Fitting a nanobody to a helical site on a maturase domain

A helical surface that mixes hydrocarbon with positive charge poses a chemical problem: a binder has to cover the greasy side chains without stranding the nearby lysine and arginines away from water or a polar partner. Here that surface belongs to a group II intron maturase-specific domain-containing protein from a Rhodocyclaceae bacterium. All structures and outcomes below come from a predictive model, and real binding may differ.

Target sequence: MKRAQADLDKVHQAQEALARITSTVRSRTFYLTVHRRGASGQWSLRWRNMGVRGGHIAWSEIEGYFDRLSPQLKGWYRKINARAISLNADEQRARASVRAASGAGRFGCQVGREPE

Starting nanobody: QVKLEESGGGLVQAGGSLRLSCAASGRTFSDYSFGWFRQTPGKERELVAAIWEDGDFTHYADSVKGRFTISRDNAKSTVYLQMNSLKPEDTAVYYCAAFNLQEVKLYWGPGTQVTVSS

Predicted starting complex, target first:
Amino acid sequence: MKRAQADLDKVHQAQEALARITSTVRSRTFYLTVHRRGASGQWSLRWRNMGVRGGHIAWSEIEGYFDRLSPQLKGWYRKINARAISLNADEQRARASVRAASGAGRFGCQVGREPE
Amino acid sequence: QVKLEESGGGLVQAGGSLRLSCAASGRTFSDYSFGWFRQTPGKERELVAAIWEDGDFTHYADSVKGRFTISRDNAKSTVYLQMNSLKPEDTAVYYCAAFNLQEVKLYWGPGTQVTVSS
Repeated sequence: MKRAQADLDKVHQAQEALARITSTVRSRTFYLTVHRRGASGQWSLRWRNMGVRGGHIAWSEIEGYFDRLSPQLKGWYRKINARAISLNADEQRARASVRAASGAGRFGCQVGREPE
Repeated sequence: QVKLEESGGGLVQAGGSLRLSCAASGRTFSDYSFGWFRQTPGKERELVAAIWEDGDFTHYADSVKGRFTISRDNAKSTVYLQMNSLKPEDTAVYYCAAFNLQEVKLYWGPGTQVTVSS
């Protein structure tokens, strides 16, 4: 029970750290933020455009942009995106374990989502 | 943990060259991607150049493309920034940064001053 909560907390800390790392670069490029769903309490990493507040951007849009401006940077962002997807999946599994340990009887977890 | 230490900064005339070095100690160097950032007073740190763990991918800010080259020497656990055709606007404190995607941690060196006089 306490171990399940500690595992979830570690995933949330890693999601926040990855978001912070991507946002420390002064640029007009893309960065990750942590989005928290009110109903489920799910945390997910999502992509945003540095110059646009309030909007997210899908990875497929980012990938197309990199083909035009900086193909070398695309590989770097791909690895970040893969890690973000992995952390989002880890969050779903850890949150499901917390629910099971709490005796709520809920087995539902949201499928891990790719960052948008 | 990894510890970073920059060297090679100093005063140079416009049009000149400098090579910055970043020595990394601690955990396995080859697991890290590296970047050079720079900062002028009152502004945020700006990414100048980045290099992947395997060395196949590099990235440069538009303002330094064609003038700066990032490289790494895994045997010496050192990252370099070769800066050519320097301009006064390149004047800044230059920071080395290391990042490992699995740890999700960003490590910074203390920085080295580069001053380009006209």

Numbering is sequential along each chain, with no antibody scheme applied. Initially, the nanobody's CDR2 meets target Q72, L73, W76 and K79, while CDR3 reaches A17, L18, I21, K79, I80 and R83. Framework L47 touches target V25. All mutations are in the binder, and each design is compared with the parent sequence, the best so far.

1. T58S/F99Y is predicted to be harmful. In the parent sequence, CDR3 residue F99 rests against target I21, and T58 in CDR2 only grazes Q72. The variant has no reliable pose. A tyrosine hydroxyl may be awkward beside the nonpolar I21, but its effect cannot be separated from that of T58S.

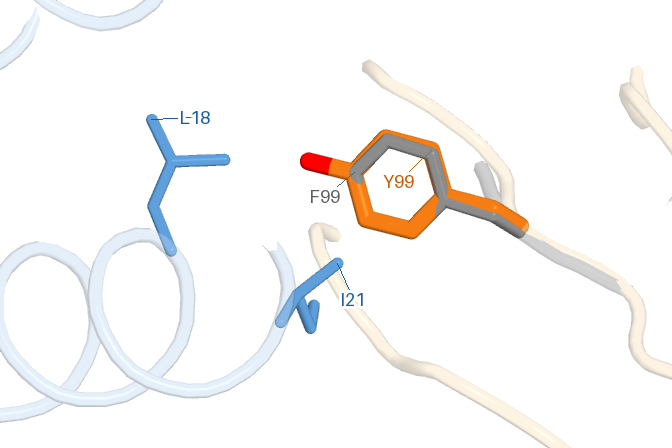
F99Y, laid onto the earlier pose near target L18 and I21, with the old side chain gray, the new one orange and target residues blue. Throughout, dashed lines are the polar contacts of just the one model drawn; the discussion ignores those that don't recur across predictions.

2. W52F/L106Q outperforms the starting design in silico and becomes the parent sequence. In CDR2, the smaller ring of F52 keeps the contact with target W76 and adds L73. In CDR3, Q106 lies against I21 as leucine did. Binder L101 also gains W76, and binder W108 gains T24. The smaller ring may let the loops settle more snugly, though either mutation could be responsible.

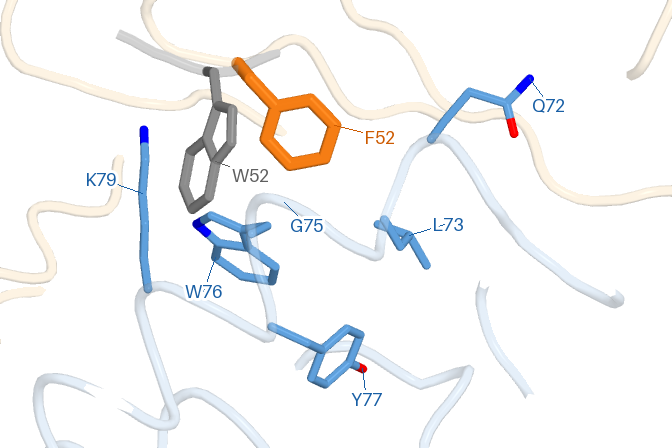
W52F beside target Q72, L73, W76 and K79.

3. With F52Y/V104Q, the modelled interface deteriorates sharply. F52 had covered target L73 and W76, and V104 in CDR3 had fitted against A14, A17 and L18; now the model cannot place the binder with confidence. Both mutations bring a polar group and extra length to nonpolar contacts, so either could be at fault.

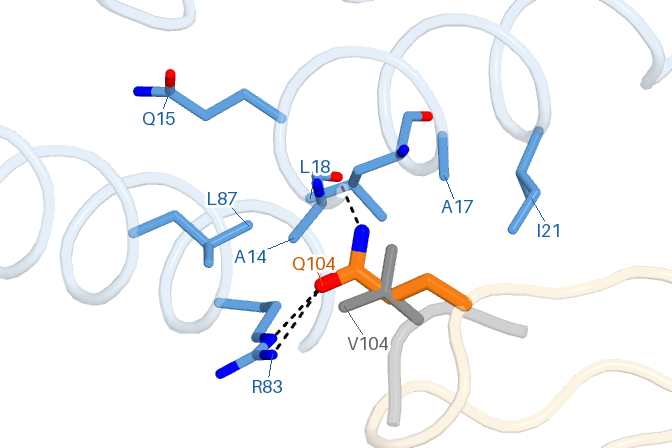
V104Q beside target A14, A17 and L18.

4. L101V alone is predicted to be very harmful. This CDR3 leucine lies against target W76, K79 and I80 while its backbone hydrogen-bonds to R83, and with valine no dependable pose emerges. Valine is still hydrophobic, but it is shorter and branches next to the backbone, which suggests that reach and shape matter here.

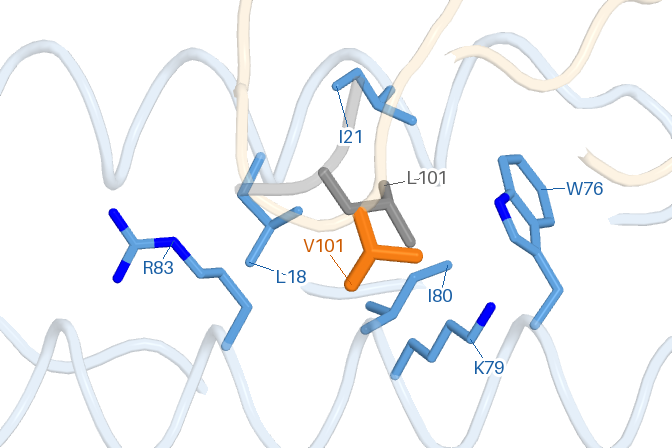
L101V, laid onto the earlier pose, among target W76, K79, I80 and R83.

5. F57H/L101A underperforms badly in silico. The CDR2 ring lying on target Q72 becomes more polar, and position 101 is cut back to a methyl group. No convincing complex is modelled. Given the valine result, losing leucine's reach toward W76 and I80 could be enough, so we learn little about histidine.

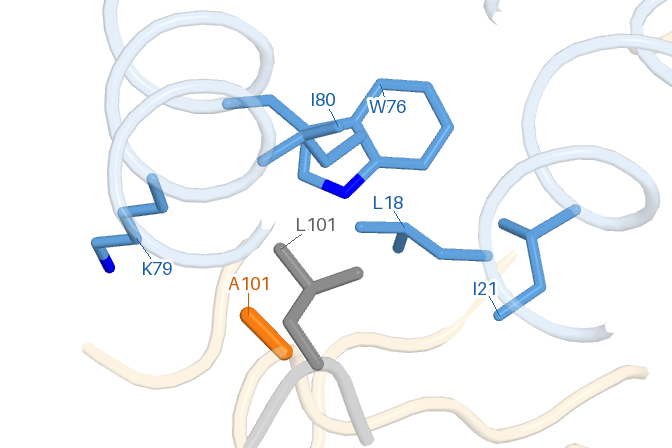
L101A near target W76, K79 and I80.

6. The modelled interface improves with F99I/K105S, and both mutations are carried forward. I99 keeps target I21 and adds W76, bridging the two helical segments. CDR3 position 105 only brushes I21 as either lysine or serine, although removing a positive charge might suit this basic site. The gain, which cannot be assigned to one mutation, comes even though binder F52 and H59 lose L73 and binder E53 loses its salt bridge to K79.

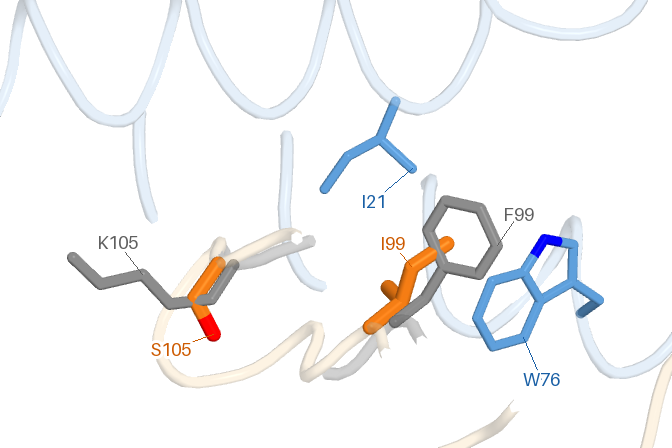
F99I/K105S with target I21 and W76.

7. S33V/I99L underperforms the new parent sequence in silico. CDR1 position 33 contacts target W76 as either serine or valine. L99, however, gives up I21 and W76 and merely skims V25, and the salt bridge from binder D54 to K79 disappears. Leucine and isoleucine are isomers, so the lost packing hints that the position of the branch matters, though S33V may contribute.

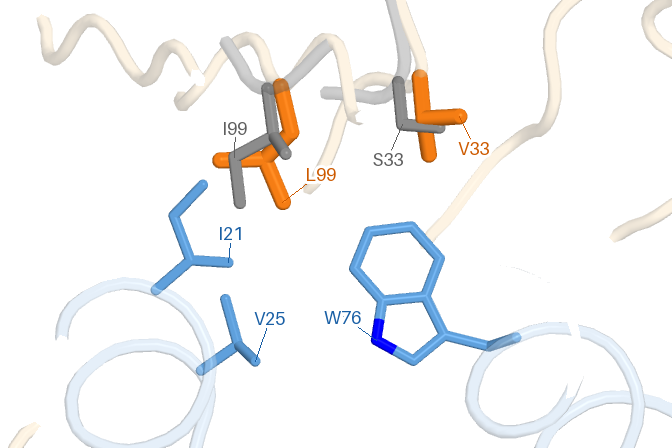
S33V/I99L with target I21, V25 and W76.

8. F57G is predicted to be very helpful and joins the parent sequence. Removing the ring leaves almost no contact with target Q72 at this position, but the rest of CDR2 gains: F52 recovers L73, and E53 and D56 form salt bridges with K79, replacing that of D54. The ring may have obstructed a better fit, or glycine may permit a more suitable backbone conformation. A side chain that touches the target is not necessarily helping.

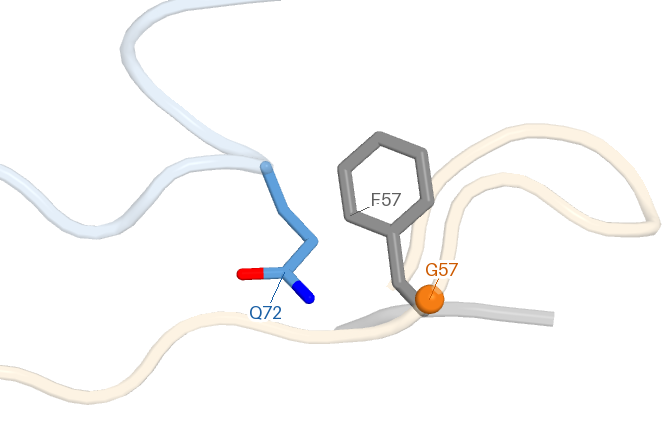
F57G next to target Q72.

9. The modelled interface deteriorates severely with F52V/D56Y. Where F52 spanned target Q72, L73 and W76, valine reaches only W76. Y56 settles against Q72 but cannot replace the aspartate's charge pairing with K79, and binder E53 loses its salt bridge too. Reduced packing and lost electrostatics probably both contribute.

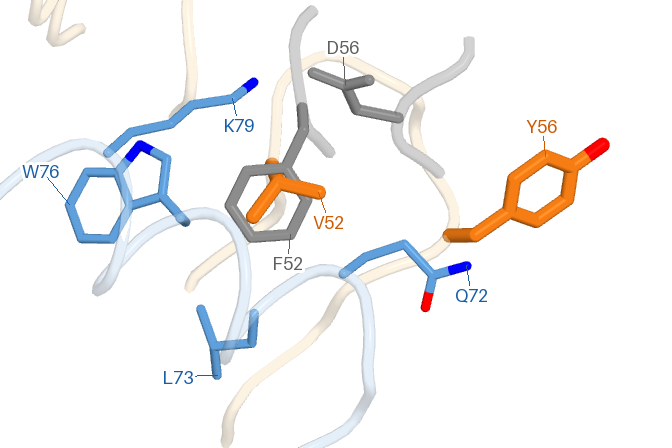
F52V/D56Y with target Q72, L73, W76 and K79.

10. F52Y/L101A is predicted to be strongly harmful. Both residues normally contact target W76, and changing them together leaves the binder's placement uncertain. Each mutation has already appeared in an unfavorable pair. Shortening L101 is a sufficient explanation, so the cost of the tyrosine hydroxyl remains unresolved.

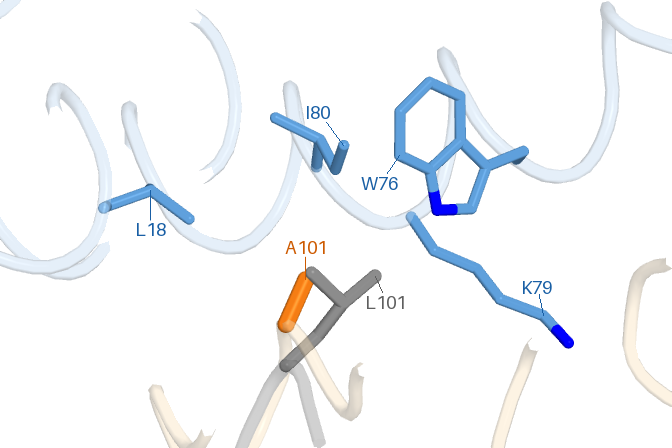
L101A beside target L18, W76, K79 and I80.

11. In silico, T58S/V104S underperforms. Position 58 remains marginal to target Q72. S104 keeps A17 and L18 and makes a hydrogen bond to the backbone of A14, where valine had simply packed. That bond may not repay the cost of taking a hydroxyl out of water and losing nonpolar surface, although T58S could also play a part.

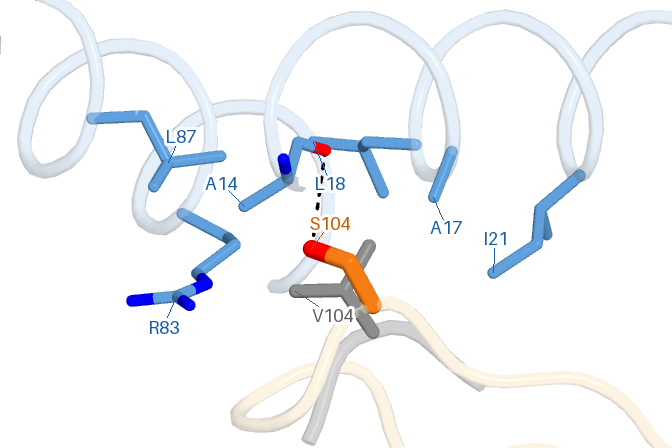
V104S near target A14, A17 and L18.

12. F52I/G57S is predicted to be harmful. I52 holds target W76 but loses Q72 and L73, S57 makes no persistent contact, and binder D56 parts from K79. Isoleucine seems to cover less of this patch than a flat ring does, and serine may also remove some backbone freedom that glycine provided.

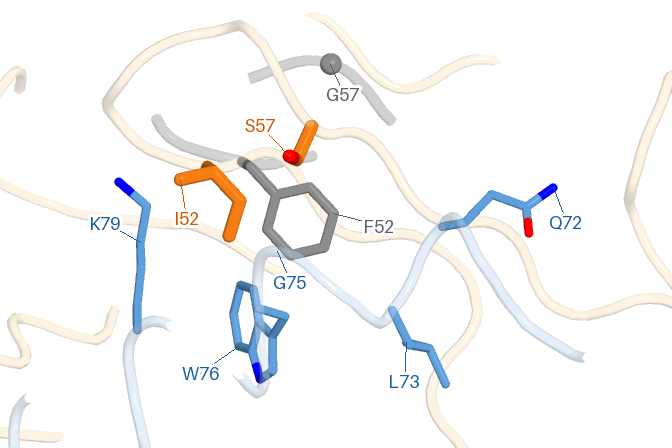
F52I/G57S with target Q72, L73, W76 and K79.

13. With F52L/L101F, the modelled interface deteriorates markedly. L52 touches target W76 and K79 but leaves Q72 and L73. F101 retains the leucine's partners, including the backbone hydrogen bond to R83. Binder A50 gains W76, while D56 loses K79. The contacts do not fully explain so large a decline; the bulkier ring at 101 may fit poorly despite touching the same residues.

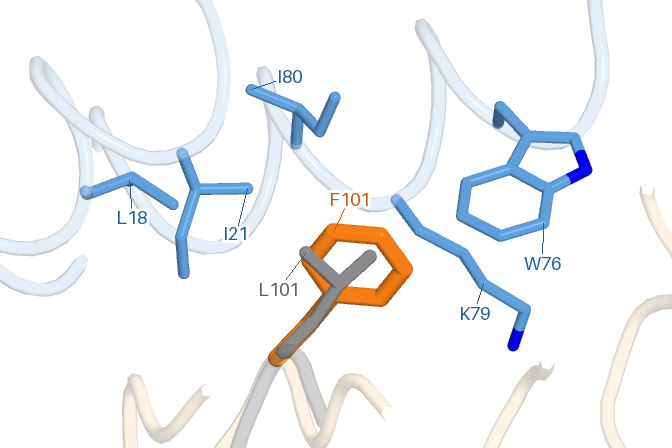
L101F among target W76, K79 and I80.

14. L101P/Q106R falls far below the parent sequence in silico. No trustworthy pose is found. Proline lacks leucine's reach and constrains the backbone that hydrogen-bonds to target R83. Arginine at 106, where glutamine rested on I21, would bring positive charge near R20. Either change could plausibly disrupt the fit.

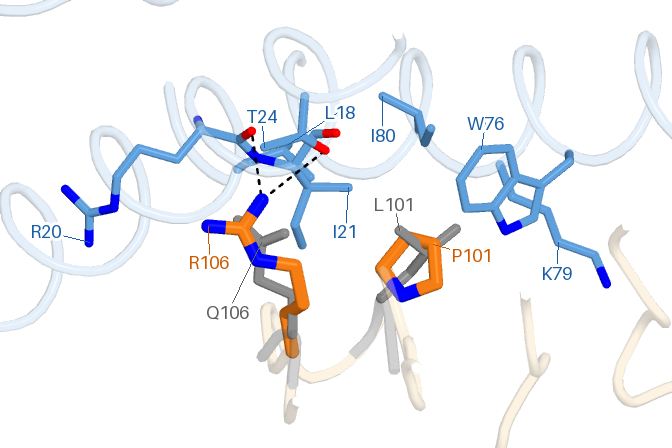
L101P/Q106R with target R20, I21, W76, K79 and I80.

15. S33T is predicted to be harmless, with no clear gain, so the parent sequence keeps serine. In this background S33 hardly reaches target W76, whereas threonine, with its extra methyl group, makes proper contact. There appears to be room for that group, but little reward for filling it.

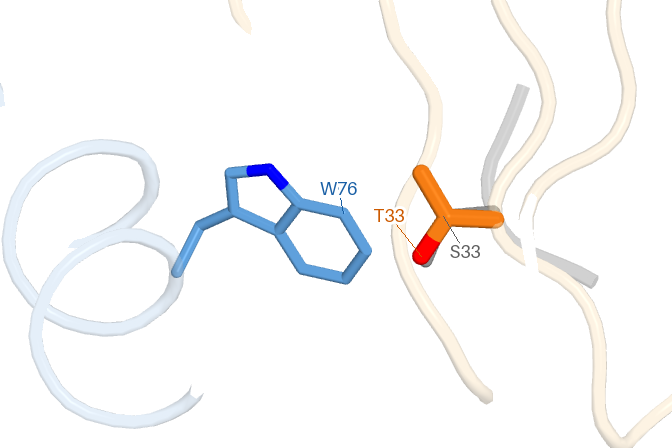
S33T next to target W76.

16. The modelled interface deteriorates with F52Q/Q106F. Q52 hydrogen-bonds to target K79 but abandons the ring's packing on Q72, L73 and W76, and the salt bridge from binder D56 is lost. F106 keeps I21 and adds T24. Any benefit there is probably outweighed by the losses in CDR2, though neither mutation is isolated.

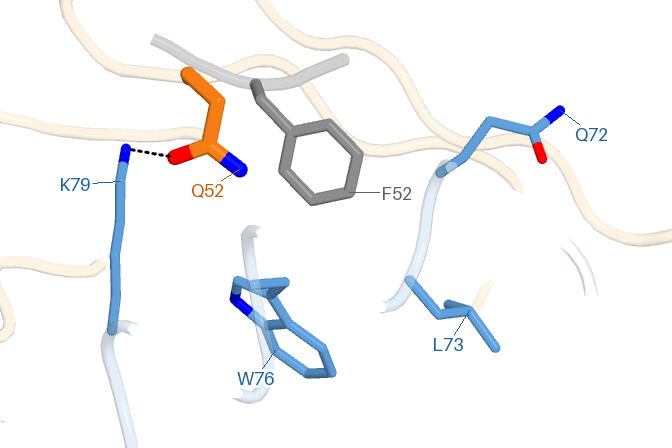
F52Q with target Q72, L73, W76 and K79.

17. Q106D is predicted to be harmful. The aspartate stays against target I21 and forms a salt bridge with R20, so the contacts alone do not account for the result. One possibility is that holding a carboxylate beside a hydrophobic side chain costs more in lost hydration than the ion pair returns.

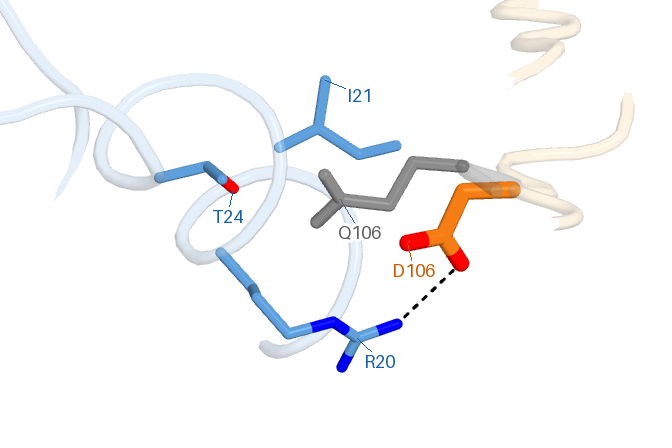
Q106D near target R20, I21 and T24.

18. F52S underperforms in silico. Serine keeps no lasting contact with the target, and the effect spreads: binder E53 and D56 both lose K79, and I99 loses W76. Because this is a single mutation, it gives the clearest evidence that the ring at 52 helps position its neighbors as well as making contacts of its own.

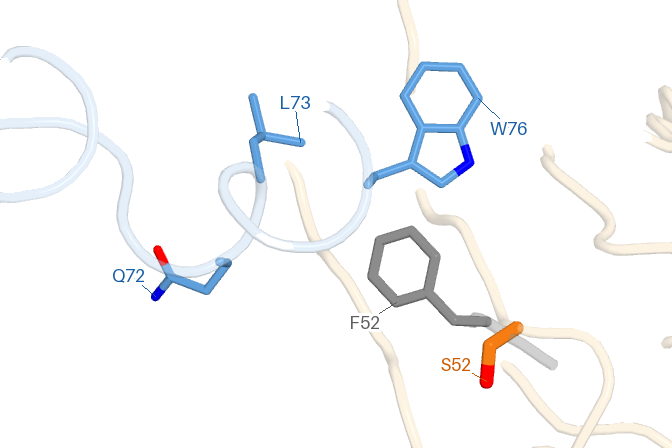
F52S near target Q72, L73 and W76.

19. I99D/L101E is predicted to be highly harmful. Carboxylates replace the hydrophobic side chains that covered target I21, W76 and I80, and the model finds no secure pose. Although K79 and R83 are close by, their charge probably cannot compensate for putting acids into the nonpolar center of the site.

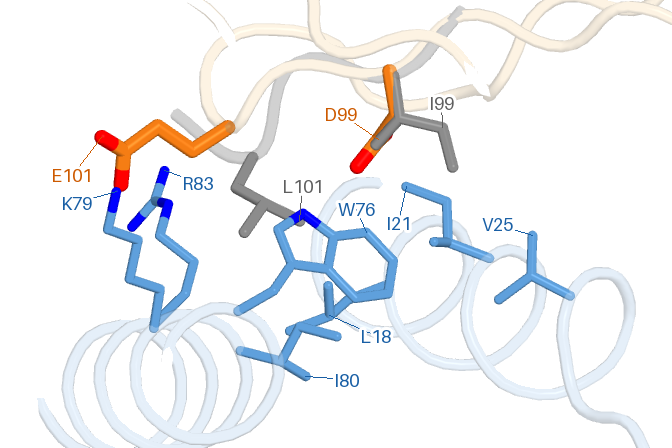
I99D/L101E, laid onto the earlier pose, with target I21, W76, K79, I80 and R83.

The best overall is design 8, which carries W52F/F57G/F99I/K105S/L106Q. It far outperforms the starting nanobody in silico, although confidence in its predicted interface is only moderate.

Final sequence: QVKLEESGGGLVQAGGSLRLSCAASGRTFSDYSFGWFRQTPGKERELVAAIFEDGDGTHYADSVKGRFTISRDNAKSTVYLQMNSLKPEDTAVYYCAAINLQEVSQYWGPGTQVTVSS

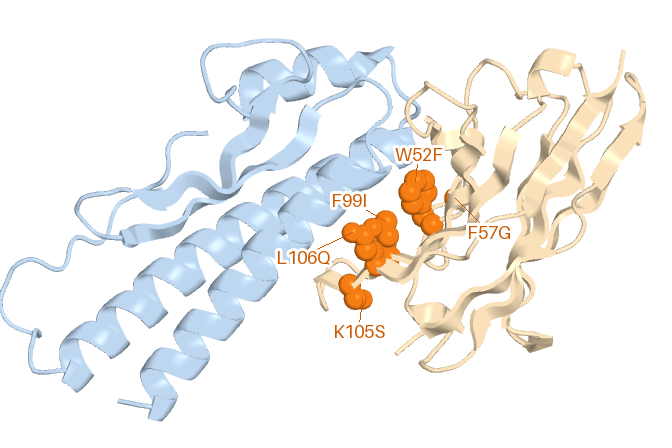
The final complex, with the target pale blue, the binder pale orange and the side chains that differ from the start shown as orange spheres.

The predictions favor a binder that surrounds target W76 with well-fitted hydrophobic side chains: phenylalanine at 52, extending to Q72 and L73; isoleucine at 99, bridging to I21; and leucine at 101, reaching K79 and I80. The backbone of binder L101 and Q102 hydrogen-bonds to R83. A small nonpolar valine at 104 suits A14, A17 and L18, and neutral glutamine at 106 does better beside I21 than aspartate.

Around this center, the models favor glycine at 57 and acidic E53 and D56 paired with target K79. Binder H59 adds a hydrogen bond to S70 and contact with L73, and framework F37 covers V25, though neither position is varied here. The changes to avoid, on these predictions, are shortening L101, removing the ring at 52, restoring a bulky ring at 57, and placing polar or charged groups in the hydrophobic center, even when they offer a new hydrogen bond or salt bridge.